# Fitting a small helical binder to a cullin surface

The surface this binder covers is mostly helical, with leucines, isoleucines and aromatic rings lying among charged and polar side chains. It belongs to a cullin N-terminal domain-containing protein from bony vertebrates (Euteleostomi).

Target, possibly a single domain of that protein: MGLELFRTHIISDQKVQNKTIDGILLLIERERNGEAIDRSLLRSLLSMLSDLQIYQESFEHRFLEETNRLYAAEGQRLMQEREVPEYLHHVNKRLEEEADRVITYLDQSTQKPLIATVEKQLLGEHLTTTLQKGLNHLLDENRIQDLSLLYQLFSRVRGGVQVLLQHWIEYIKVDIMS

Starting binder: MTKREKKKEAFLKFTEEMIKILLEKLQKIIEKIKNGDESGLTDEDYETLYEIAEEIKLIAEIQKEFDKVLR

Folding the sequences together gives this model.
């Protein structure tokens, strides 16, 4: 069957379109869970949707919604389960993975909203909790590399560095009183 | 070395890293100014400049707190 016949069916049959999008989203979910997938196939399918000018409506909207739900749940779970340095490395890994996903098989226009979603759900929603949970320990132990990663990640989120430095000021004030 | 002197030394190392990152962000905006005859700076670029300024202010405030402790 070739891609040209498949392209015709995607345009003319909403059930084919919906099942194709379902399959693409399932494959991306599997890849995020560590399974190898056929990235060349995804690139071809998603490029076809872009060429047909239905990429945003048929795929991107659902993709971003599912991404938001995934990272919201992951952020809440991992913030409870992991120490702060481990959590920060995980966030950095996810940011790298999602950026690579854009380069490899997504439309370039998805990069900004995708990365913003990850930043919001893994960092923005957890700024104060991350600092309360781990900043003092990093400072007490002179963990410069972890502090650098913390700064780099918090600088991605509007207001993140301000909150970080405000907590650092309070740390110094408490140390003076003790 | 006292505990507080060690913490100031850690802050200085942290500040060096933070200043490096702030300068990199600023350099990117400077390159846009040099090359941007078409569109100029975006609203996001101005927001970045405002954040850099506020971060420098907060670094100064931390240094001021250390000066209170160590004098």
């Amino acid at each position: 069957m070739g891609l040209e016949l498949f392209r015709t069916h995607i345009i003319s049959d909403q059930k084919v379109q919906n099942k194709t999008i379902d399959g693409i989203l399932l494959l991306i979910e599997r890849e995020r869970n560590g399974e190898a997938i056929d990235r060349s196939l995804l690139r071809s399918l998603l490029s076809m949707l872009s060429d047909l000018q239905i990429y945003q409506e048929s795929f991107e909207h659902r993709f971003l919604e599912e991404t938001n739900r995934l990272y919201a749940a992951e952020g809440q779970r991992l913030m409870q389960e992991r120490e702060v340095p481990e959590y920060l490395h995980h966030v950095n890994k996810r940011l790298e993975e999602e950026a690579d996903r854009v380069i490899t098989y997504l439309d370039q226009s998805t990069q900004k909203p995708l990365i913003a979603t990850v930043e919001k759900q893994l960092l923005g929603e957890h700024l104060t909790t991350t600092l309360q949970k781990g900043l003092n320990h990093l400072l007490d132990e002179n963990r410069i590399q972890d502090l650098s990663l913390l700064y780099q990640l918090f600088s991605r989120v509007r207001g993140g560095v301000q909150v970080l430095l405000q907590h650092w000021i309070e740390y110094i004030k408490v140390d003076i009183m003790s | 070395m006292t505990k507080r002197e060690k913490k100031k030394e850690a802050f200085l190392k942290f500040t060096e890293e933070m200043i490096k990152i702030l300068l990199e962000k600023l350099q990117k905006i400077i390159e846009k100014i040099k090359n941007g005859d078409e569109s100029g700076l975006t609203d996001e670029d101005y927001e970045t400049l405002y954040e850099i300024a506020e971060e420098i202010k907060l670094i100064a405030e931390i240094q001021k707190e250390f000066d209170k402790v160590l004098r």

Every structure and binding effect here is computed, and none is measured. The binder has 71 residues, so any residue numbered higher is the target's. Each candidate is made from the best design so far, the incumbent, and compared with it.

## Around the target's R158 and W168

On the binder's second helix, E51 rests against the target's R158 and forms a salt bridge with it. What follows from E to D at position 51?

The modelled interface improves, and this candidate becomes the incumbent. D51 keeps the salt bridge and adds a hydrogen bond to Q162. The shorter side chain probably holds its carboxylate where both partners can reach it.

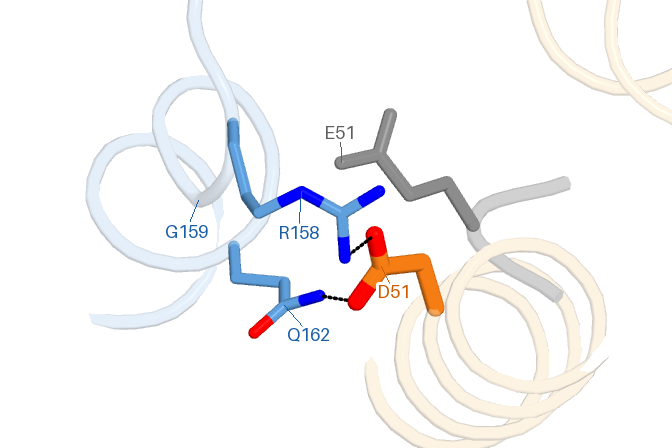
E to D at position 51, with the old side chain gray, the new one orange, and the target's R158, G159 and Q162 blue. Here and below, any dashes link polar atoms that lie close in one sampled model; the text goes by what most predictions agree on, which may be fewer bonds.

Binder E17 grazes S148, Y151 and Q152, while I62 sits against L165, W168, I169 and I172. What about E to Y at position 17 with I to W at position 62?

The candidate scores below the incumbent. Y17 meets S148 and W62 keeps the isoleucine's partners, but D51 loses its bond to Q162 and L58 leaves Q166. Added bulk may displace the helix, though neither change is isolated.

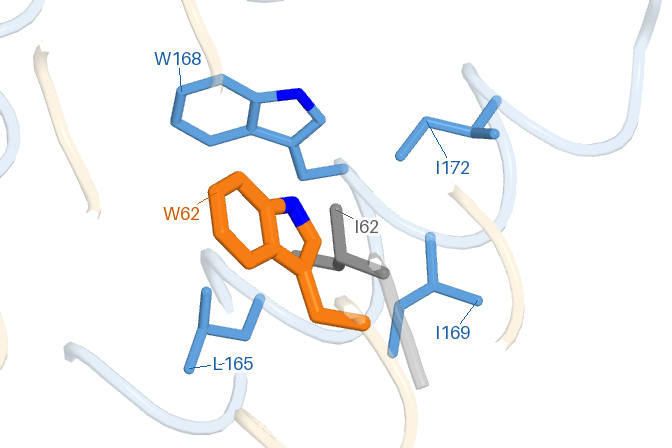
I to W at position 62, beside L165, W168, I169 and I172.

## From the target's I144 to K173

Binder K13 only brushes I144. How does K to R at position 13 fare?

Predicted binding is weaker. R13 keeps the charge and lies more fully against I144, so the contacts do not explain the loss.

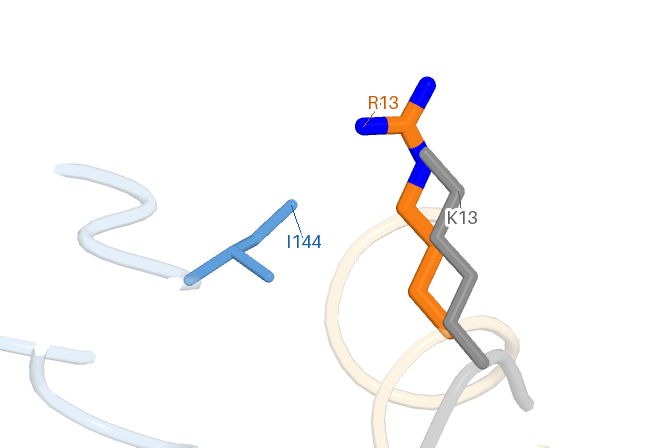
K to R at position 13, next to I144.

Binder K7 forms salt bridges with D140 and D175, and both touches and hydrogen-bonds to Y171. What does K to M at position 7 do?

The modelled interface deteriorates. M7 retains only the packing against Y171, and I62 loses I172. Although binder K3 picks up D140, that apparently cannot replace the bonds made by K7's charged tip.

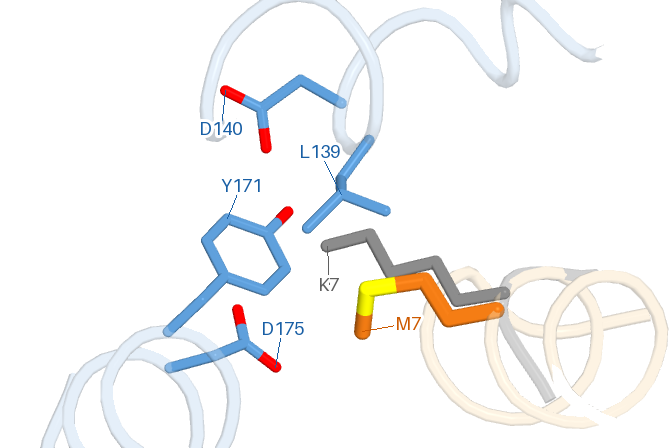
K to M at position 7, among L139, D140, Y171 and D175.

Binder A10 touches I144, and E65 lies along I172 and K173. What comes of A to L at position 10 with E to L at position 65?

Predicted binding is stronger, and both leucines are carried forward. L10 reaches L139 and L147 as well as I144, while L65 keeps the same neighbours. Burying more nonpolar surface is the likely benefit, but the credit cannot be divided.

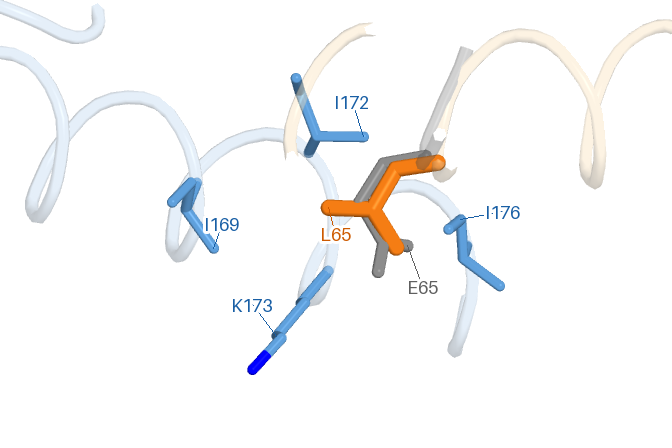
E to L at position 65, with I169, I172, K173 and I176.

## The target's V161 and L147 patches

Binder E54 leans on Q162, and E55 on V161. How does the interface take E to S at position 54 with E to Y at position 55?

The candidate is far less likely to bind, by the model. S54 hardly reaches Q162, while Y55 contacts both V161 and Q162. L65 gains I176, but F14 loses S148 and I62 loses L165, suggesting that the binder sits differently.

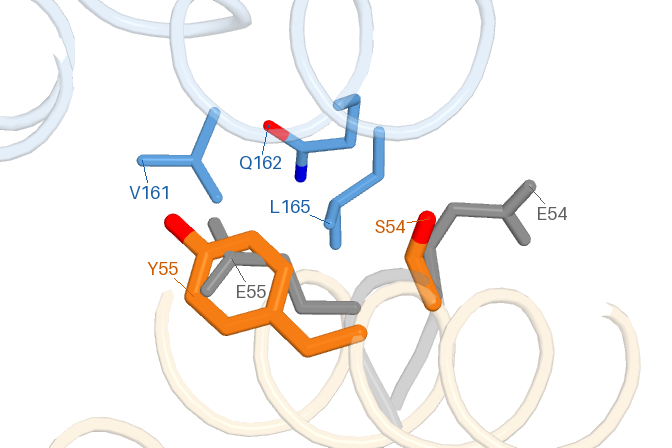
E to S at position 54 and E to Y at position 55, near V161, Q162 and L165.

Binder F14 contacts I144, L147 and S148, and E17 skims Y151. What happens with F to Y at position 14 and E to Y at position 17?

The pair scores below the incumbent. Y14 hydrogen-bonds to the L147 backbone and touches S148 and W168, while Y17 just reaches Q152. Despite some gains elsewhere, K7 loses its bridge to D175 and L10 loses L147, which may outweigh the new bond.

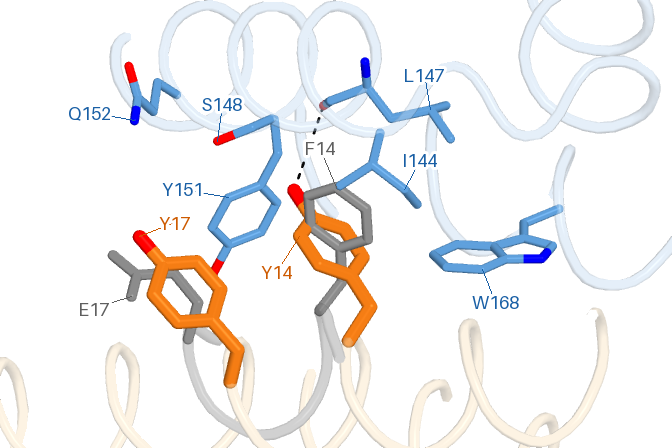
F to Y at position 14 and E to Y at position 17, with L147, S148, Y151, Q152 and W168.

## The nonpolar stretch around the target's W168

Binder F14 still covers I144, L147 and S148, and I62 covers L165, W168, I169 and I172. What of F to A at position 14 with I to M at position 62?

Predicted binding is about the same, and the incumbent stays. A14 touches only W168, and M62 loses L165. Meanwhile M18 reaches W168 and K25 hydrogen-bonds to the S155 backbone, perhaps compensating for the missing ring.

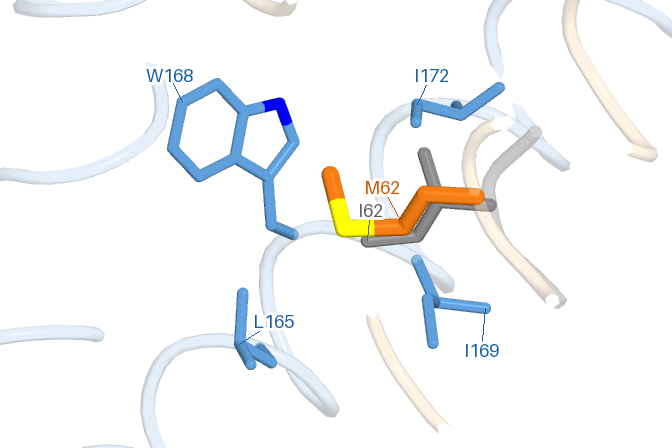
I to M at position 62, facing L165, W168, I169 and I172.

Binder F11 rests on W168, E44 grazes R158, and E55 touches V161. Where do F to H at position 11, E to K at position 44 and E to F at position 55 lead?

The candidate scores far below the incumbent. It cannot be placed reliably on the target, so there are no contacts to interpret. A more polar ring beside W168, a positive charge near R158 or bulk at V161 could each contribute.

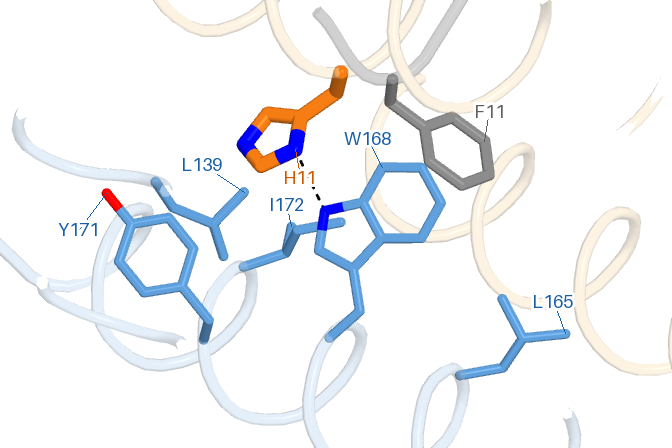
F to H at position 11, with L139, L165, W168, Y171 and I172.

Binder E44 skims R158, L58 contacts Q162, L165 and Q166, and I62 occupies the W168 patch. What results from E to D at position 44, L to D at position 58 and I to M at position 62?

The modelled interface deteriorates sharply. D44 only brushes K112 and R158, D58 keeps just L165, and M62 loses I172. R4's bonds to D175 and D51's to Q162 also disappear. Burying a charge against L165 is a plausible cost, though untested alone.

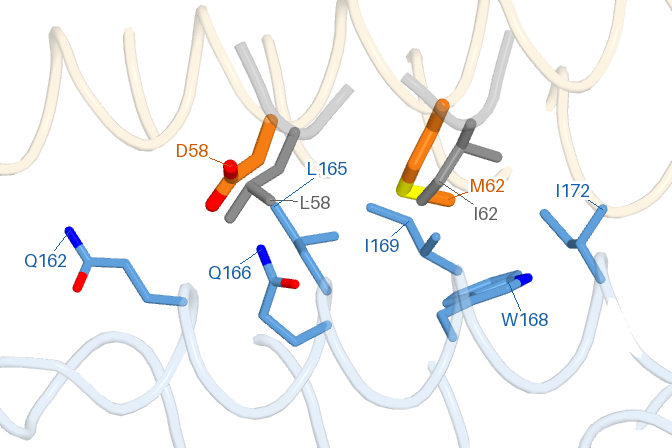
L to D at position 58 and I to M at position 62, along Q162, L165, Q166, W168, I169 and I172.

## The target's Y151 and Q162

Binder I21 lies against Y151, and K68 has no lasting contact with the target. What do I to D at position 21 and K to E at position 68 bring?

The candidate is more likely to bind, by the model, and becomes the incumbent. D21 still touches Y151 and now hydrogen-bonds to it, while E68 stays free. A carboxylate suits a tyrosine hydroxyl, though the binder's more negative overall charge could also matter.

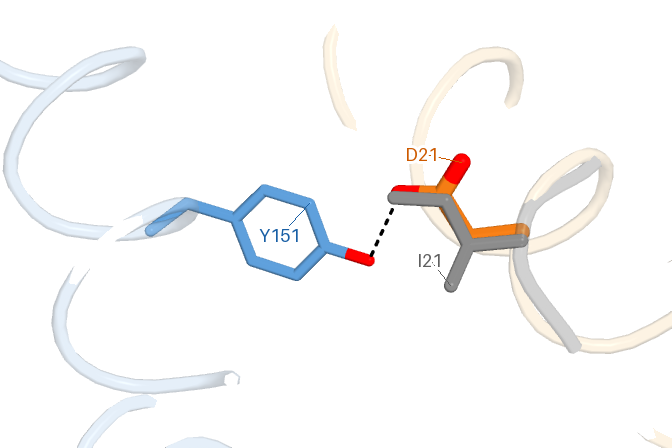
I to D at position 21, beside Y151.

Binder F14 now touches L147, S148 and W168. What does F to Y at position 14 do by itself?

Predicted binding is weaker. Y14 keeps those partners and adds I144, but K7 trades Y171 for hydrogen bonds to N142 and the L139 backbone, and R4 loses its backbone bond to D175. Accommodating the hydroxyl seems to disturb the first helix.

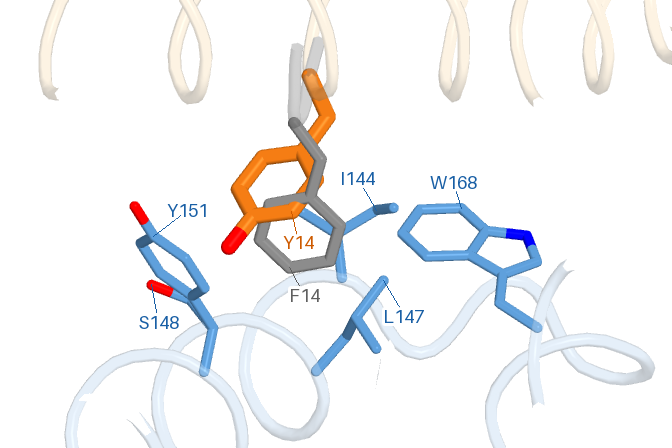
F to Y at position 14, among I144, L147, S148, Y151 and W168.

Binder E54 rests against Q162. How does E to M at position 54 compare?

It scores about level with the incumbent and is not kept. M54 makes the same contact, suggesting that charge matters little here.

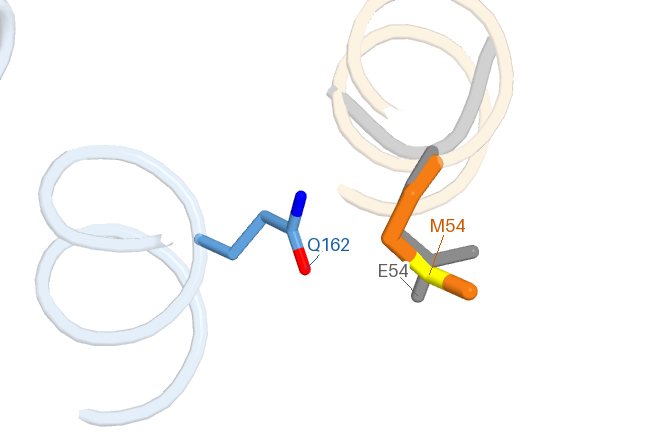
E to M at position 54, next to Q162.

Binder F11 contacts W168, and E55 contacts V161. What follows from F to Y at position 11 with E to R at position 55?

Predicted binding is much weaker. Both new residues keep those partners, yet D51 loses its bridge to R158 and I62 leaves L165 and W168. R55 might repel R158 or compete for D51, although the new tyrosine could share the blame.

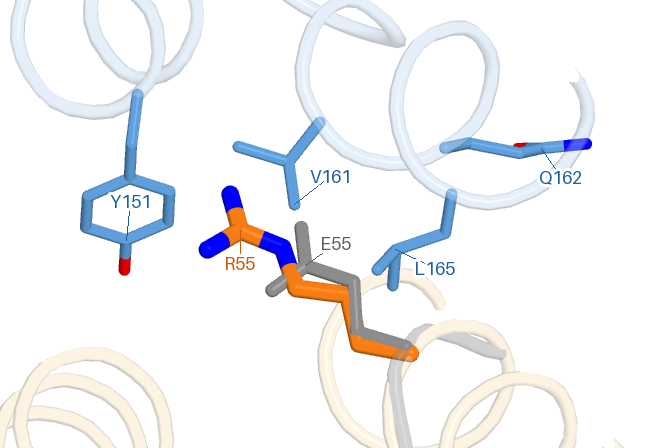
E to R at position 55, with Y151, V161, Q162 and L165.

## Along the binder's first helix and across to its second

Binder L10 touches L139 and L147, while I62 sits on the W168 patch. What about L to P at position 10 with I to M at position 62?

The candidate is less likely to bind, by the model. P10 meets N142, I144 and W168, and M62 keeps the isoleucine's partners. New polar contacts appear elsewhere, but F11 loses W168. Proline lacks the backbone hydrogen a helix uses and may distort this one.

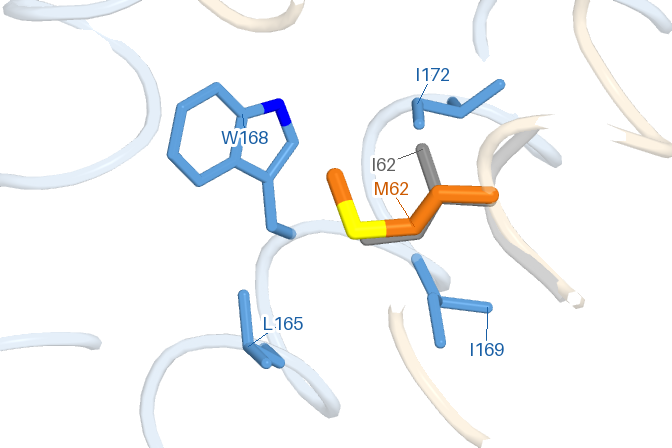
I to M at position 62, against L165, W168, I169 and I172.

Binder R4 forms a salt bridge with D175 and hydrogen-bonds to its backbone. What is the effect of R to N at position 4?

Predicted binding is essentially unchanged, and the incumbent stays. N4 scarcely reaches D175, so those bonds probably add little, perhaps because water competes for them at the edge.

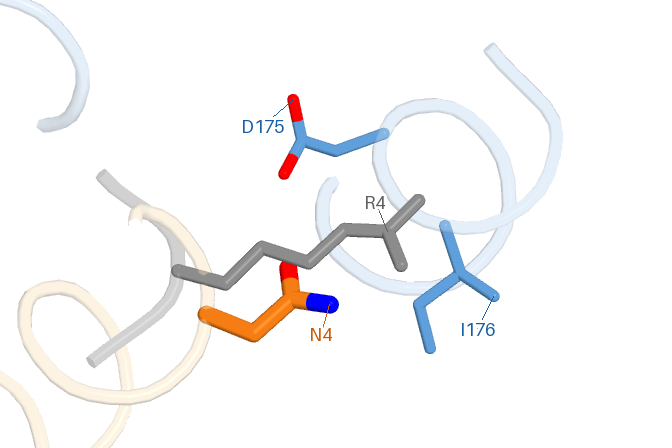
R to N at position 4, near D175 and I176.

Binder F14 touches L147, S148 and W168, E17 lies on Y151, and E47 rests against R158 in a salt bridge. What comes of F to M at position 14, E to I at position 17 and E to N at position 47?

The modelled interface improves, and all three changes are kept. M14 adds I144 and Y151 to the ring's partners, I17 stays on Y151, and N47 holds R158 with a hydrogen bond instead. Flexible methionine may follow this surface more closely, but no change is isolated.

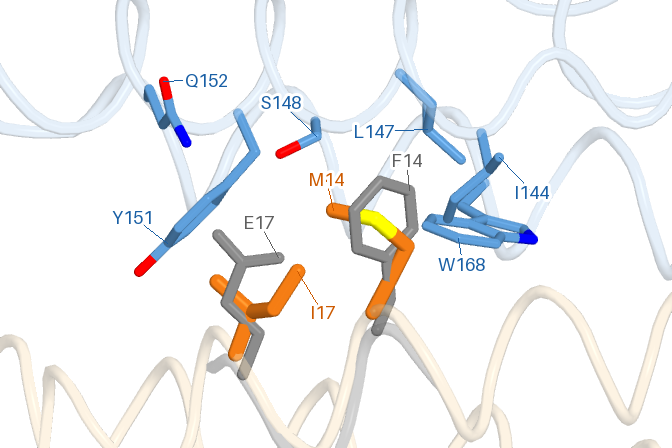
F to M at position 14 and E to I at position 17, with I144, L147, S148, Y151, Q152 and W168.

## The whole interface

That candidate is the best overall. It scores far above the starting design, and its interface is predicted with confidence. It carries L10, M14, I17, D21, N47, D51, L65 and E68.

Final binder: MTKREKKKELFLKMTEIMIKDLLEKLQKIIEKIKNGDESGLTDEDYNTLYDIAEEIKLIAEIQKLFDEVLR

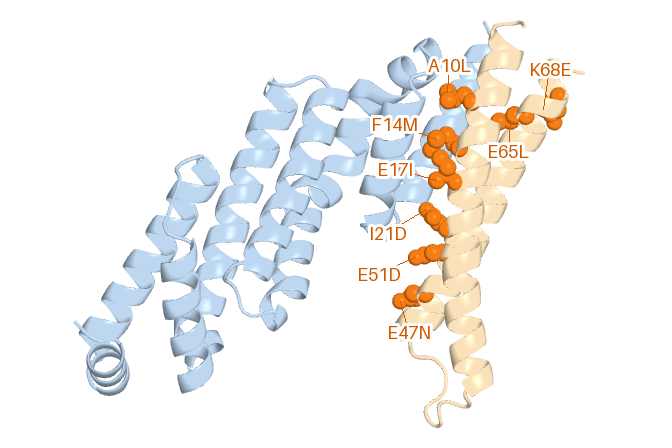
The final complex, with the target pale blue, the binder pale orange, and side chains that differ from the start as orange spheres.

What, then, does this target want? The predictions favor a nonpolar centre supplied by both binder helices. On the first, L10, F11, M14, I17 and M18 cover the target's L139, I144, L147, Y151 and W168. On the second, L58, I62, L65, F66 and V69 follow the target from L165 to I176.

Around that centre, they favor well-placed polar groups: lysine at position 7 for D140, Y171 and D175, and aspartate at position 51 for R158 and Q162. Single changes support both. Hydrogen bonds from D21 to Y151 and from N47 to R158 also fit, though these arrived alongside other changes. Positions 4 and 54 look more forgiving.

The predictions argue against methionine at position 7, arginine at 13 and tyrosine at 14. Less certainly, because the changes came in groups, they discourage proline at 10, aspartate at 58, tryptophan at 62, and replacing F11 or E55. Every candidate that replaces either of those two scores far below its incumbent.